Fitting a minibinder to a bacterial PadR regulator

The binder covers a surface of helices, strands and loops on a bacterial transcription regulator, a PadR N-terminal domain-containing protein. Aromatic side chains sit there among lysines and arginines.

Target sequence: MKILSRAEEIILLSILKLESDAYGVSIREQICKDTGDTWSFASIYTPLDKLRKKGFVKKIKGNPLPERGGKRKFFYEVTPDGKKALIELYKTHRKVWSDVPRIELEFNGGSK

The 91-residue binder meets this surface with helix 1, which includes positions 20 to 32, and helix 3, which includes positions 63 to 88.

Starting sequence: MSKKSKKKQKELSEEIEFLMQLLAYAAELLASGNSKEARKIANDLLKYVKKGLKVLIKEFEDPDKKDFVQFLLEEAEEMAEIAEEKEKASQ

Here is the predicted structure of the unmutated complex.
């Protein structure tokens, strides 16, 4: 199973949230909404191309959203392999996080 | 590999970095507002970027670099369509 980088994980999840409306600009907007950080497009395009080469995303040509005027050439979709990689990553993250003491995660200067 | 070929491939790689920076700037202009001037600048940048990417596709020898440039060209075309739609809506 190929290991997802953090950028690859975030991009895959953003594509899933966008459904049939995932392209470079919308992916960037989704990441900003979810993380509060504005990524450069270089920081989106490089891992997005890597995900495509790994077989975790594919381009769908055509009109994904008729209400948008029907001019979009393509959008990104997560493949079954990409979803599988996300599920395995989530299972691993749950295991790794389950042993972290709550005080280490709730440090905000209020109590011990 | 000849000195001329290595120098040409380095120049092509520097051009793709430059075009990616312009693509990112155009995206920022389109995301940041409804200014008629910002959309005009973004449209002009995207025309320049698309022309440059089309040249790079022909000049790169490495199929992986050609493929990445094609990917960027498709993104630039999508962005230009969005810019054109916003410009018509503002009239």

All structures and outcomes here come from computation, not from measurement. Each trial mutates the current lead, initially the starting design, and is compared with it.

1. Q: Binder Glu85 grazes target Arg68 and Lys71, and binder Lys88 sits near that lysine's like charge. How is the favourability of binding affected by mutating glutamate 85 to aspartate and lysine 88 to arginine? A: It is predicted to be about the same, so the lead stays. Asp85 rests against target Lys71, while Arg88 keeps the like-charge pairing.

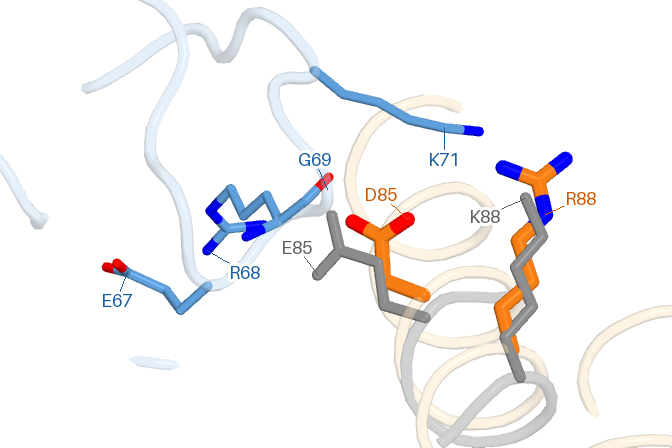
Glutamate 85 to aspartate and lysine 88 to arginine, with old side chains gray, new ones orange, and target residues, including Arg68 and Lys71, blue. The close-ups each come from a single predicted structure, whose polar contacts are dashed; the text goes by what most predictions agree on, which may be fewer bonds.

2. Q: Binder Glu81 brushes target Lys71 and Arg72, and binder Lys88 lies near the same lysine. How would you describe the impact of glutamate 81 to valine with lysine 88 to arginine? A: Negligible, by prediction, and neither is kept. Val81 meets target Arg68, which also pairs with binder Glu78, and Arg88 hydrogen-bonds to target Glu67's backbone. These extra contacts bring no evident benefit.

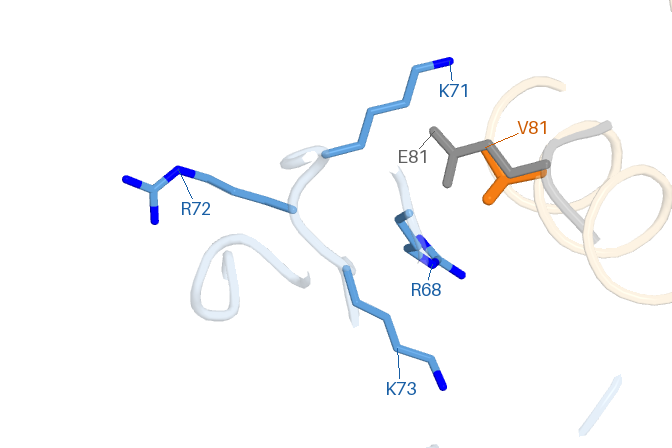
Glutamate 81 to valine, beside target Arg68, Lys71 and Arg72.

3. Q: Binder Glu75 lies against target Tyr45 and hydrogen-bonds to target Tyr76 and the Gly24 backbone. Binder Glu78 touches target Tyr23 and salt-bridges to Arg72. Is mutating glutamate 75 to serine and glutamate 78 to aspartate harmful or helpful to the complex? A: Very helpful in the prediction, and this becomes the current lead. Asp78 still touches target Tyr23 and Arg72, without the salt bridge. The binder shifts, bringing its Ser75, Met20 and Leu23 onto target Phe41 as its Ala24 and Ala27 leave. Binder Asp64 pairs with target Lys53. The shorter side chains may together allow a better seating.

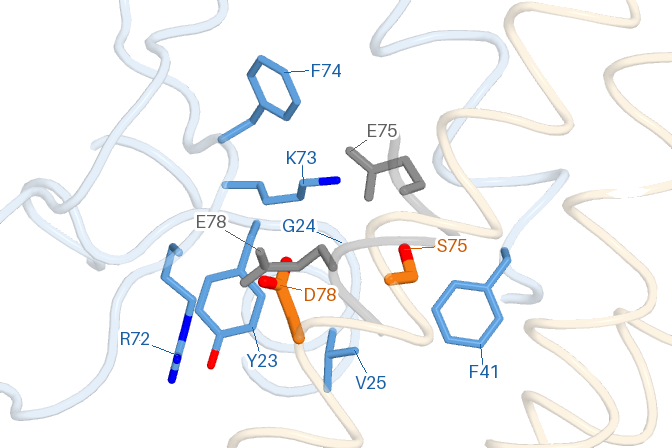
Glutamate 75 to serine and glutamate 78 to aspartate, with target Tyr23, Phe41 and Arg72.

4. Q: Binder Glu28 salt-bridges to target Arg28, and binder Met79 contacts target Val25 and Phe41. How does the favourability of binding respond to glutamate 28 to valine and methionine 79 to leucine? A: It is predicted to go up, and both are carried forward. Val28 has no lasting contact, and Leu79 touches only target Val25. Leucine may fit more neatly, though its effect is not isolated.

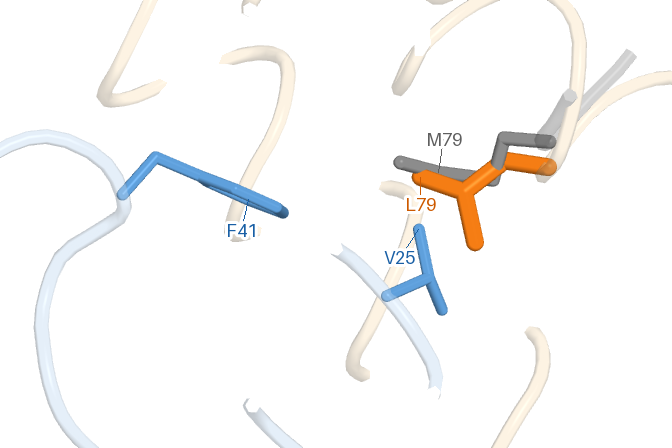
Methionine 79 to leucine, with target Val25 and Phe41.

5. Q: Binder Leu23 touches target Phe41, binder Phe68 covers target Ala42 and Tyr45, binder Asp78 meets target Tyr23 and Lys73, and binder Glu81 grazes target Leu65 and Lys73. What is the impact of leucine 23 to glycine, phenylalanine 68 to methionine, aspartate 78 to serine and glutamate 81 to glutamine? A: Strongly negative, as modelled. Gly23 loses contact, Met68 keeps only target Tyr45, Ser78 moves to target Val25, and Gln81 brushes target Glu67. Thinner hydrophobic packing is a plausible cause.

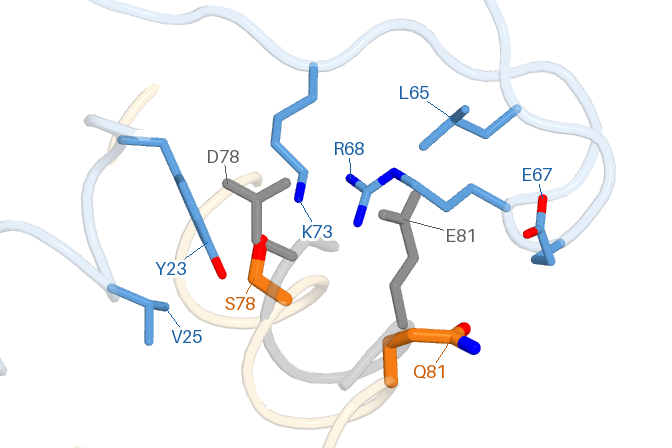
Aspartate 78 to serine and glutamate 81 to glutamine, near target Tyr23, Val25 and Glu67.

6. Q: Binder Phe68 spans target Ala42 and Tyr45, while binder Glu74 pairs with target Lys59 and leans on target Phe74. Do phenylalanine 68 to leucine and glutamate 74 to isoleucine harm or help the complex? A: They are predicted to harm it greatly. Leu68 retains only target Tyr45, and Ile74 only target Phe74. Losing the ring, the salt bridge or both probably explains it.

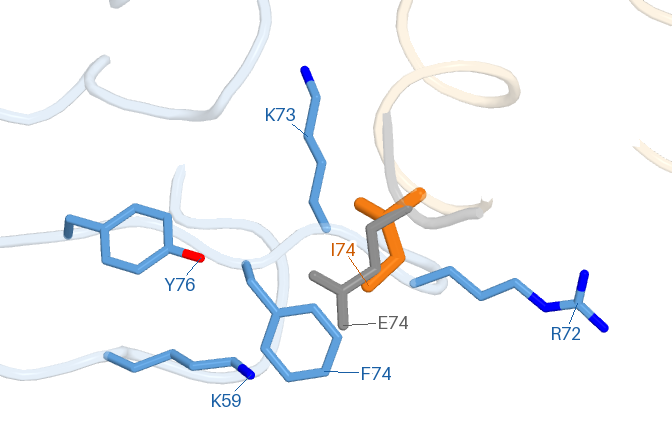
Glutamate 74 to isoleucine, with target Lys59 and Phe74.

7. Q: Binder Leu79 rests on target Val25, and binder Glu81 skims target Leu65 and Lys73. How is the favourability of binding affected by leucine 79 to phenylalanine and glutamate 81 to leucine? A: It is predicted to go down. Phe79 adds contact with target Phe41, and Leu81 reaches target Glu67 and Arg68. The added ring may crowd its neighbours.

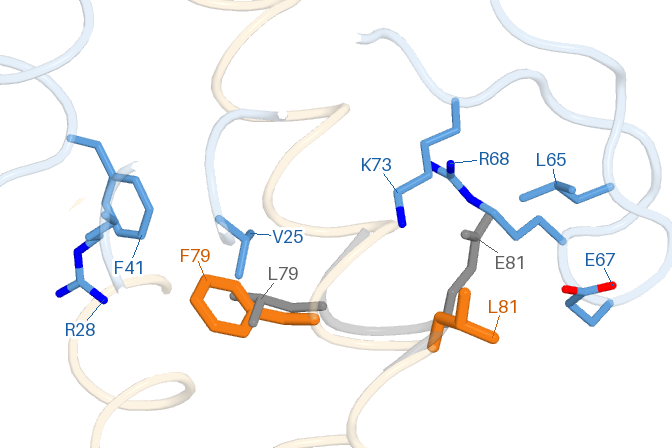
Leucine 79 to phenylalanine and glutamate 81 to leucine, with target Val25, Phe41 and Arg68.

8. Q: Binder Ser75 touches target Phe41, and binder Asp78 meets target Tyr23 and Lys73; binder Pro63 and Lys86 have no regular partners. How would you describe the impact of proline 63 to glutamate, serine 75 to glutamate, aspartate 78 to tyrosine and lysine 86 to arginine? A: Negative, by prediction. Tyr78 keeps the same partners, but Glu75 leaves target Phe41 and hydrogen-bonds to the target's Gly24 and Val25 backbone. The binder shifts, and its Asp67 loses target Tyr45. The longer side chain at 75 may disturb the seating.

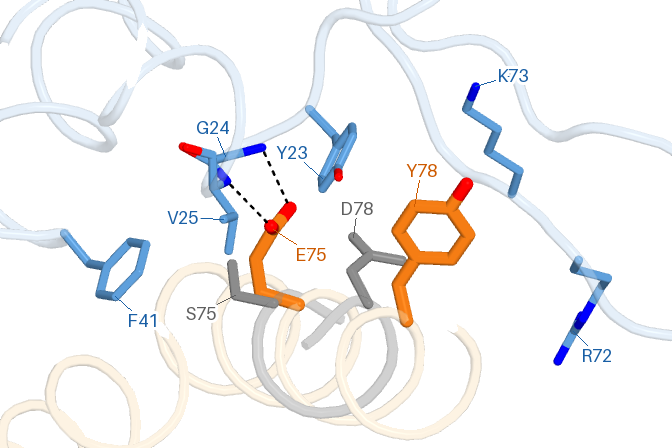
Serine 75 to glutamate and aspartate 78 to tyrosine, with target Tyr23, Gly24, Val25 and Phe41.

9. Q: Binder Leu79 contacts target Val25, and binder Glu81 grazes target Leu65 and Lys73. Is leucine 79 to histidine with glutamate 81 to valine harmful or helpful? A: Harmful, as computed. His79 touches target Val25 and Phe41, and Val81 meets target Arg68. Val81 was tolerated in trial 2, on an earlier lead, so the polar ring among hydrophobic partners is the likelier cause.

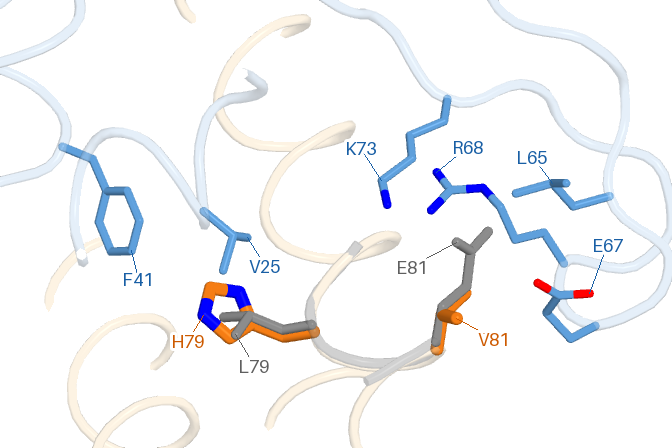
Leucine 79 to histidine and glutamate 81 to valine, near target Val25, Phe41 and Arg68.

10. Q: Binder Leu23 lies on target Phe41, and binder Asp78 on target Tyr23 and Lys73. What happens to the favourability of binding with leucine 23 to tyrosine and aspartate 78 to glutamine? A: It is predicted to fall sharply. The new tyrosine still touches target Phe41, and Gln78 hydrogen-bonds to target Val25's backbone. However, binder Met20 loses target Phe41 and Ala42, perhaps displaced by the bulkier ring.

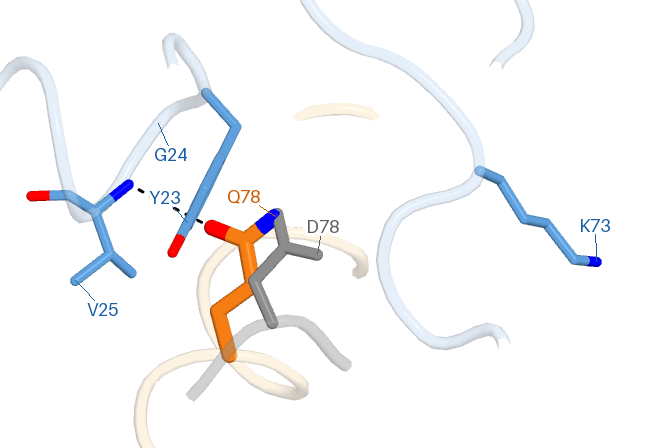
Aspartate 78 to glutamine, with target Tyr23, Val25 and Lys73.

11. Q: Binder Glu84 and Lys88 make no consistent target contact. What is the impact of glutamate 84 to phenylalanine and lysine 88 to arginine? A: Negligible, as modelled, so the lead stands. Phe84 only brushes target Glu67 and Arg88 stays free, suggesting that both positions are peripheral.

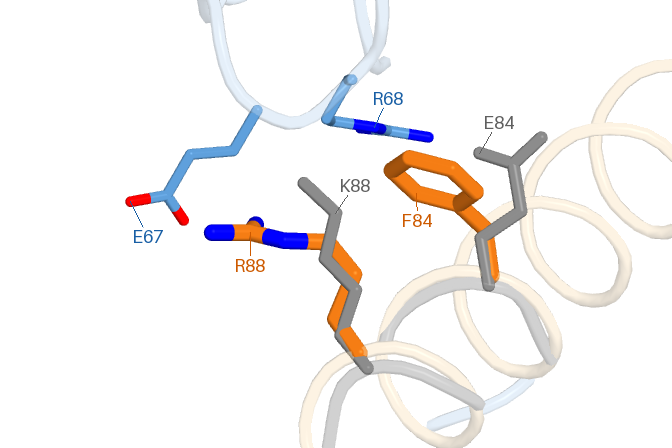
Glutamate 84 to phenylalanine and lysine 88 to arginine, with target Glu67 and Arg68.

12. Q: Binder Ala27 grazes target Arg28, and binder Phe71 nestles among target Gly24, Phe41 and Tyr45. Binder Glu74 engages target Lys59 and Phe74, and binder Asp78 meets target Tyr23 and Lys73. Are alanine 27 to aspartate, phenylalanine 71 to methionine, glutamate 74 to aspartate and aspartate 78 to phenylalanine harmful or helpful? A: Very harmful, by prediction. The binder cannot be placed reliably, so no contacts explain the result. Removing a central ring may contribute.

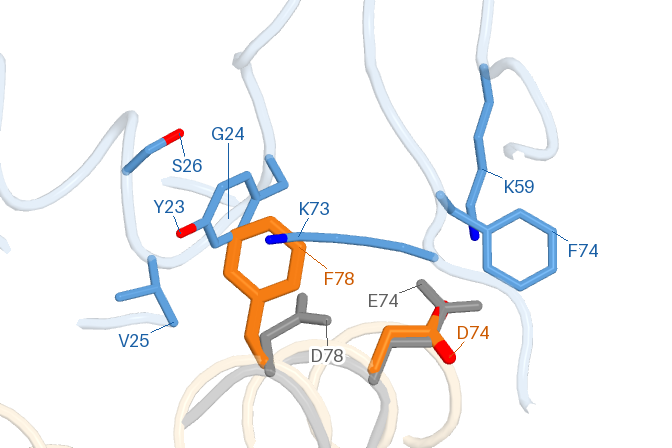
Glutamate 74 to aspartate and aspartate 78 to phenylalanine, overlaid on the lead's pose near target Tyr23, Lys59 and Phe74.

13. Q: Binder Ser32 has no stable target partner, while binder Asp78 touches target Tyr23 and Lys73. How is the favourability of binding affected by serine 32 to lysine and aspartate 78 to tyrosine? A: It goes down in the prediction. Lys32 remains free, and Tyr78 trades target Lys73 for Val25. A small acid probably suits this basic neighbourhood better.

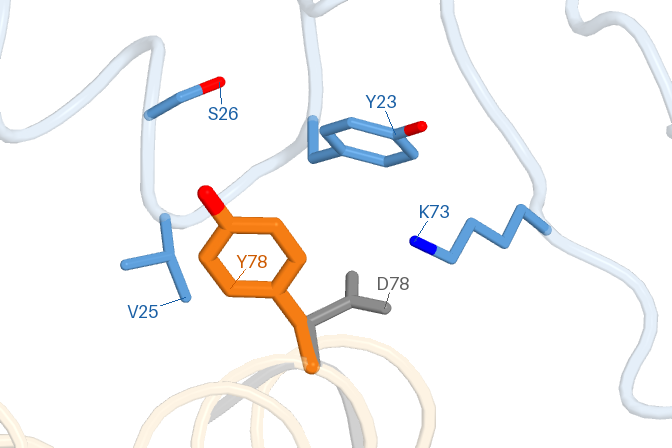
Aspartate 78 to tyrosine, with target Tyr23, Val25 and Lys73.

14. Q: Binder Leu23 and Leu72 press on target Phe41, binder Phe68 covers target Ala42 and Tyr45, and binder Ile82 skims target Tyr23 and Val25. How would you describe the impact of leucine 23 to valine, phenylalanine 68 to methionine, leucine 72 to tryptophan and isoleucine 82 to arginine? A: Strongly negative, as computed. Trp72 adds target Ala42 and Arg82 salt-bridges to target Glu29, but Val23 loses contact, and binder Met20 and Met68 both miss target Ala42. The lost packing seems to outweigh the gains.

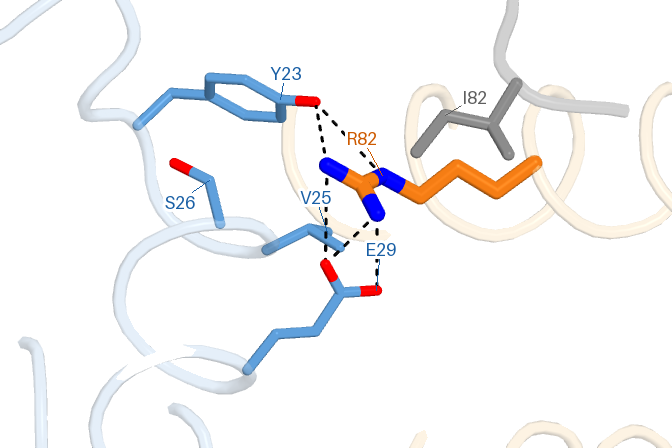
Isoleucine 82 to arginine, with target Tyr23, Val25 and Glu29.

15. Q: Binder Asp64 pairs with target Lys53 near target Asp49, and binder Phe71 contacts target Gly24, Phe41 and Tyr45. Do aspartate 64 to glycine and phenylalanine 71 to tyrosine harm or help the complex? A: They are predicted to harm it. Gly64 has no salt bridge, Tyr71 exchanges target Phe41 for Leu48, and binder Asp67 loses target Tyr45. Either mutation could be responsible.

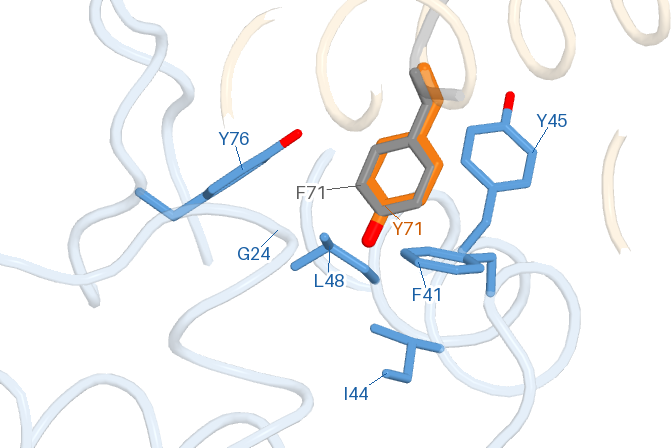
Phenylalanine 71 to tyrosine, among target Gly24, Phe41, Tyr45 and Leu48.

16. Q: Binder Leu23 rests on target Phe41, and binder Ile82 lightly touches target Tyr23 and Val25. How does the favourability of binding respond to leucine 23 to phenylalanine and isoleucine 82 to phenylalanine? A: It is predicted to drop steeply. No dependable arrangement of the complex emerges, so crowding at binder position 23, as suspected in trial 10, is only a guess.

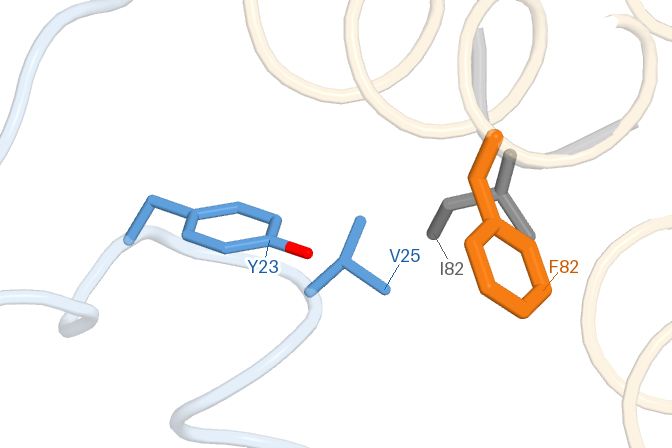
Isoleucine 82 to phenylalanine, overlaid on the lead's pose beside target Tyr23 and Val25.

17. Q: Binder Met20 covers target Phe41 and Ala42, and binder Asp67 hydrogen-bonds to target Tyr45. Binder Glu81 grazes target Leu65 and Lys73, and binder Glu84 is free. What is the impact of methionine 20 to arginine, aspartate 67 to asparagine, glutamate 81 to isoleucine and glutamate 84 to alanine? A: Strongly negative, by prediction. Arg20 loses target Phe41, Asn67 scarcely reaches target Tyr45, and Ile81 meets target Arg68. Placing a charge at the hydrophobic patch is a likely cost.

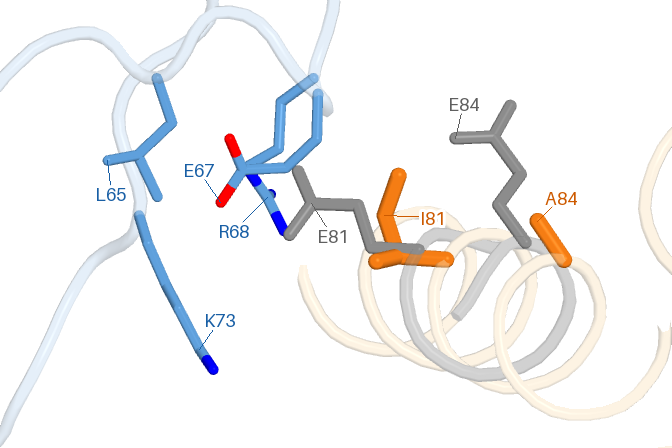
Glutamate 81 to isoleucine and glutamate 84 to alanine, near target Leu65, Glu67 and Arg68.

18. Q: Binder Val28 is free, and binder Asp67 hydrogen-bonds to target Tyr45 near target Asp49. Binder Glu77 pairs with target Lys71, and binder Glu81 skims target Leu65 and Lys73. Are valine 28 to aspartate, aspartate 67 to glycine, glutamate 77 to aspartate and glutamate 81 to aspartate harmful or helpful? A: Helpful, as modelled, and this becomes the current lead. Binder Asp28, Asp77 and Asp81 salt-bridge to target Arg28, Lys71 and Arg68, respectively. Gly67 sheds both the hydrogen bond and the like-charge contact, while binder Ala24 and Phe68 gain target Phe41. Better charge matching may explain the combined gain.

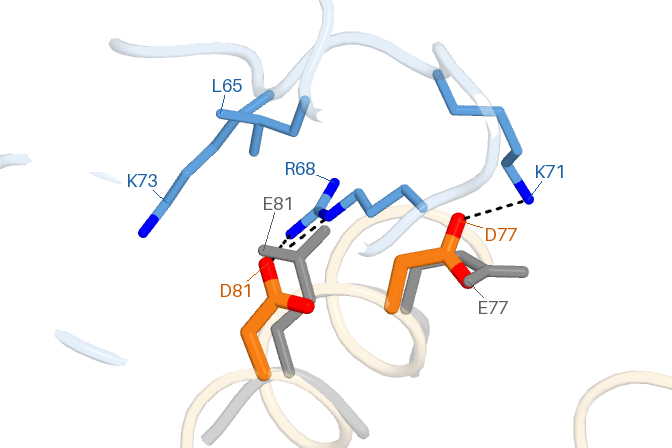
Glutamate 77 to aspartate and glutamate 81 to aspartate, with target Arg68 and Lys71.

The best design comes from trial 18 and builds on trials 3 and 4. It is predicted to be far better than the start, with a confidently modelled interface.

Final sequence: MSKKSKKKQKELSEEIEFLMQLLAYAADLLASGNSKEARKIANDLLKYVKKGLKVLIKEFEDPDKKGFVQFLLESADDLADIAEEKEKASQ

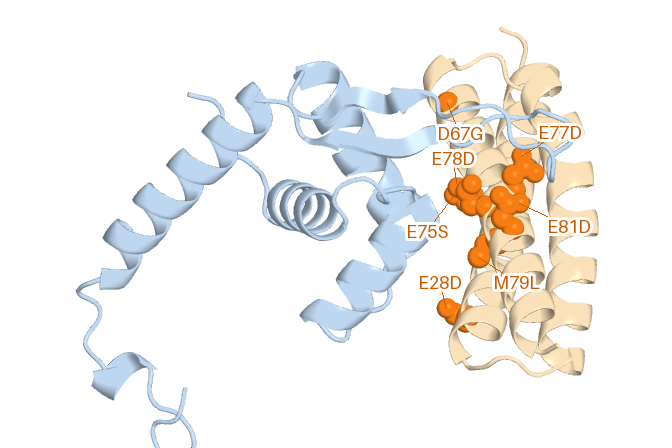
The final complex, with the target pale blue, the binder pale orange, and side chains that differ from the start as orange spheres.

The predictions favour a hydrophobic cluster around target Phe41, Ala42 and Tyr45, supplied by binder Met20, Leu23, Phe68, Phe71 and Leu72. They also favour a small serine at binder position 75 and a leucine at 79 against target Val25. Around this centre, they favour acids facing the target's basic residues: binder Asp28, Asp64, Glu74 and Asp77 pair with target Arg28, Lys53, Lys59 and Lys71, and binder Asp78 and Asp81 share target Arg68.

In the binder, they argue against resizing Leu23, charging position 20, replacing either phenylalanine of the cluster, removing the acid at 74 or 78, or putting a ring at 79. Every trial combines mutations, so these single-position preferences remain inferences.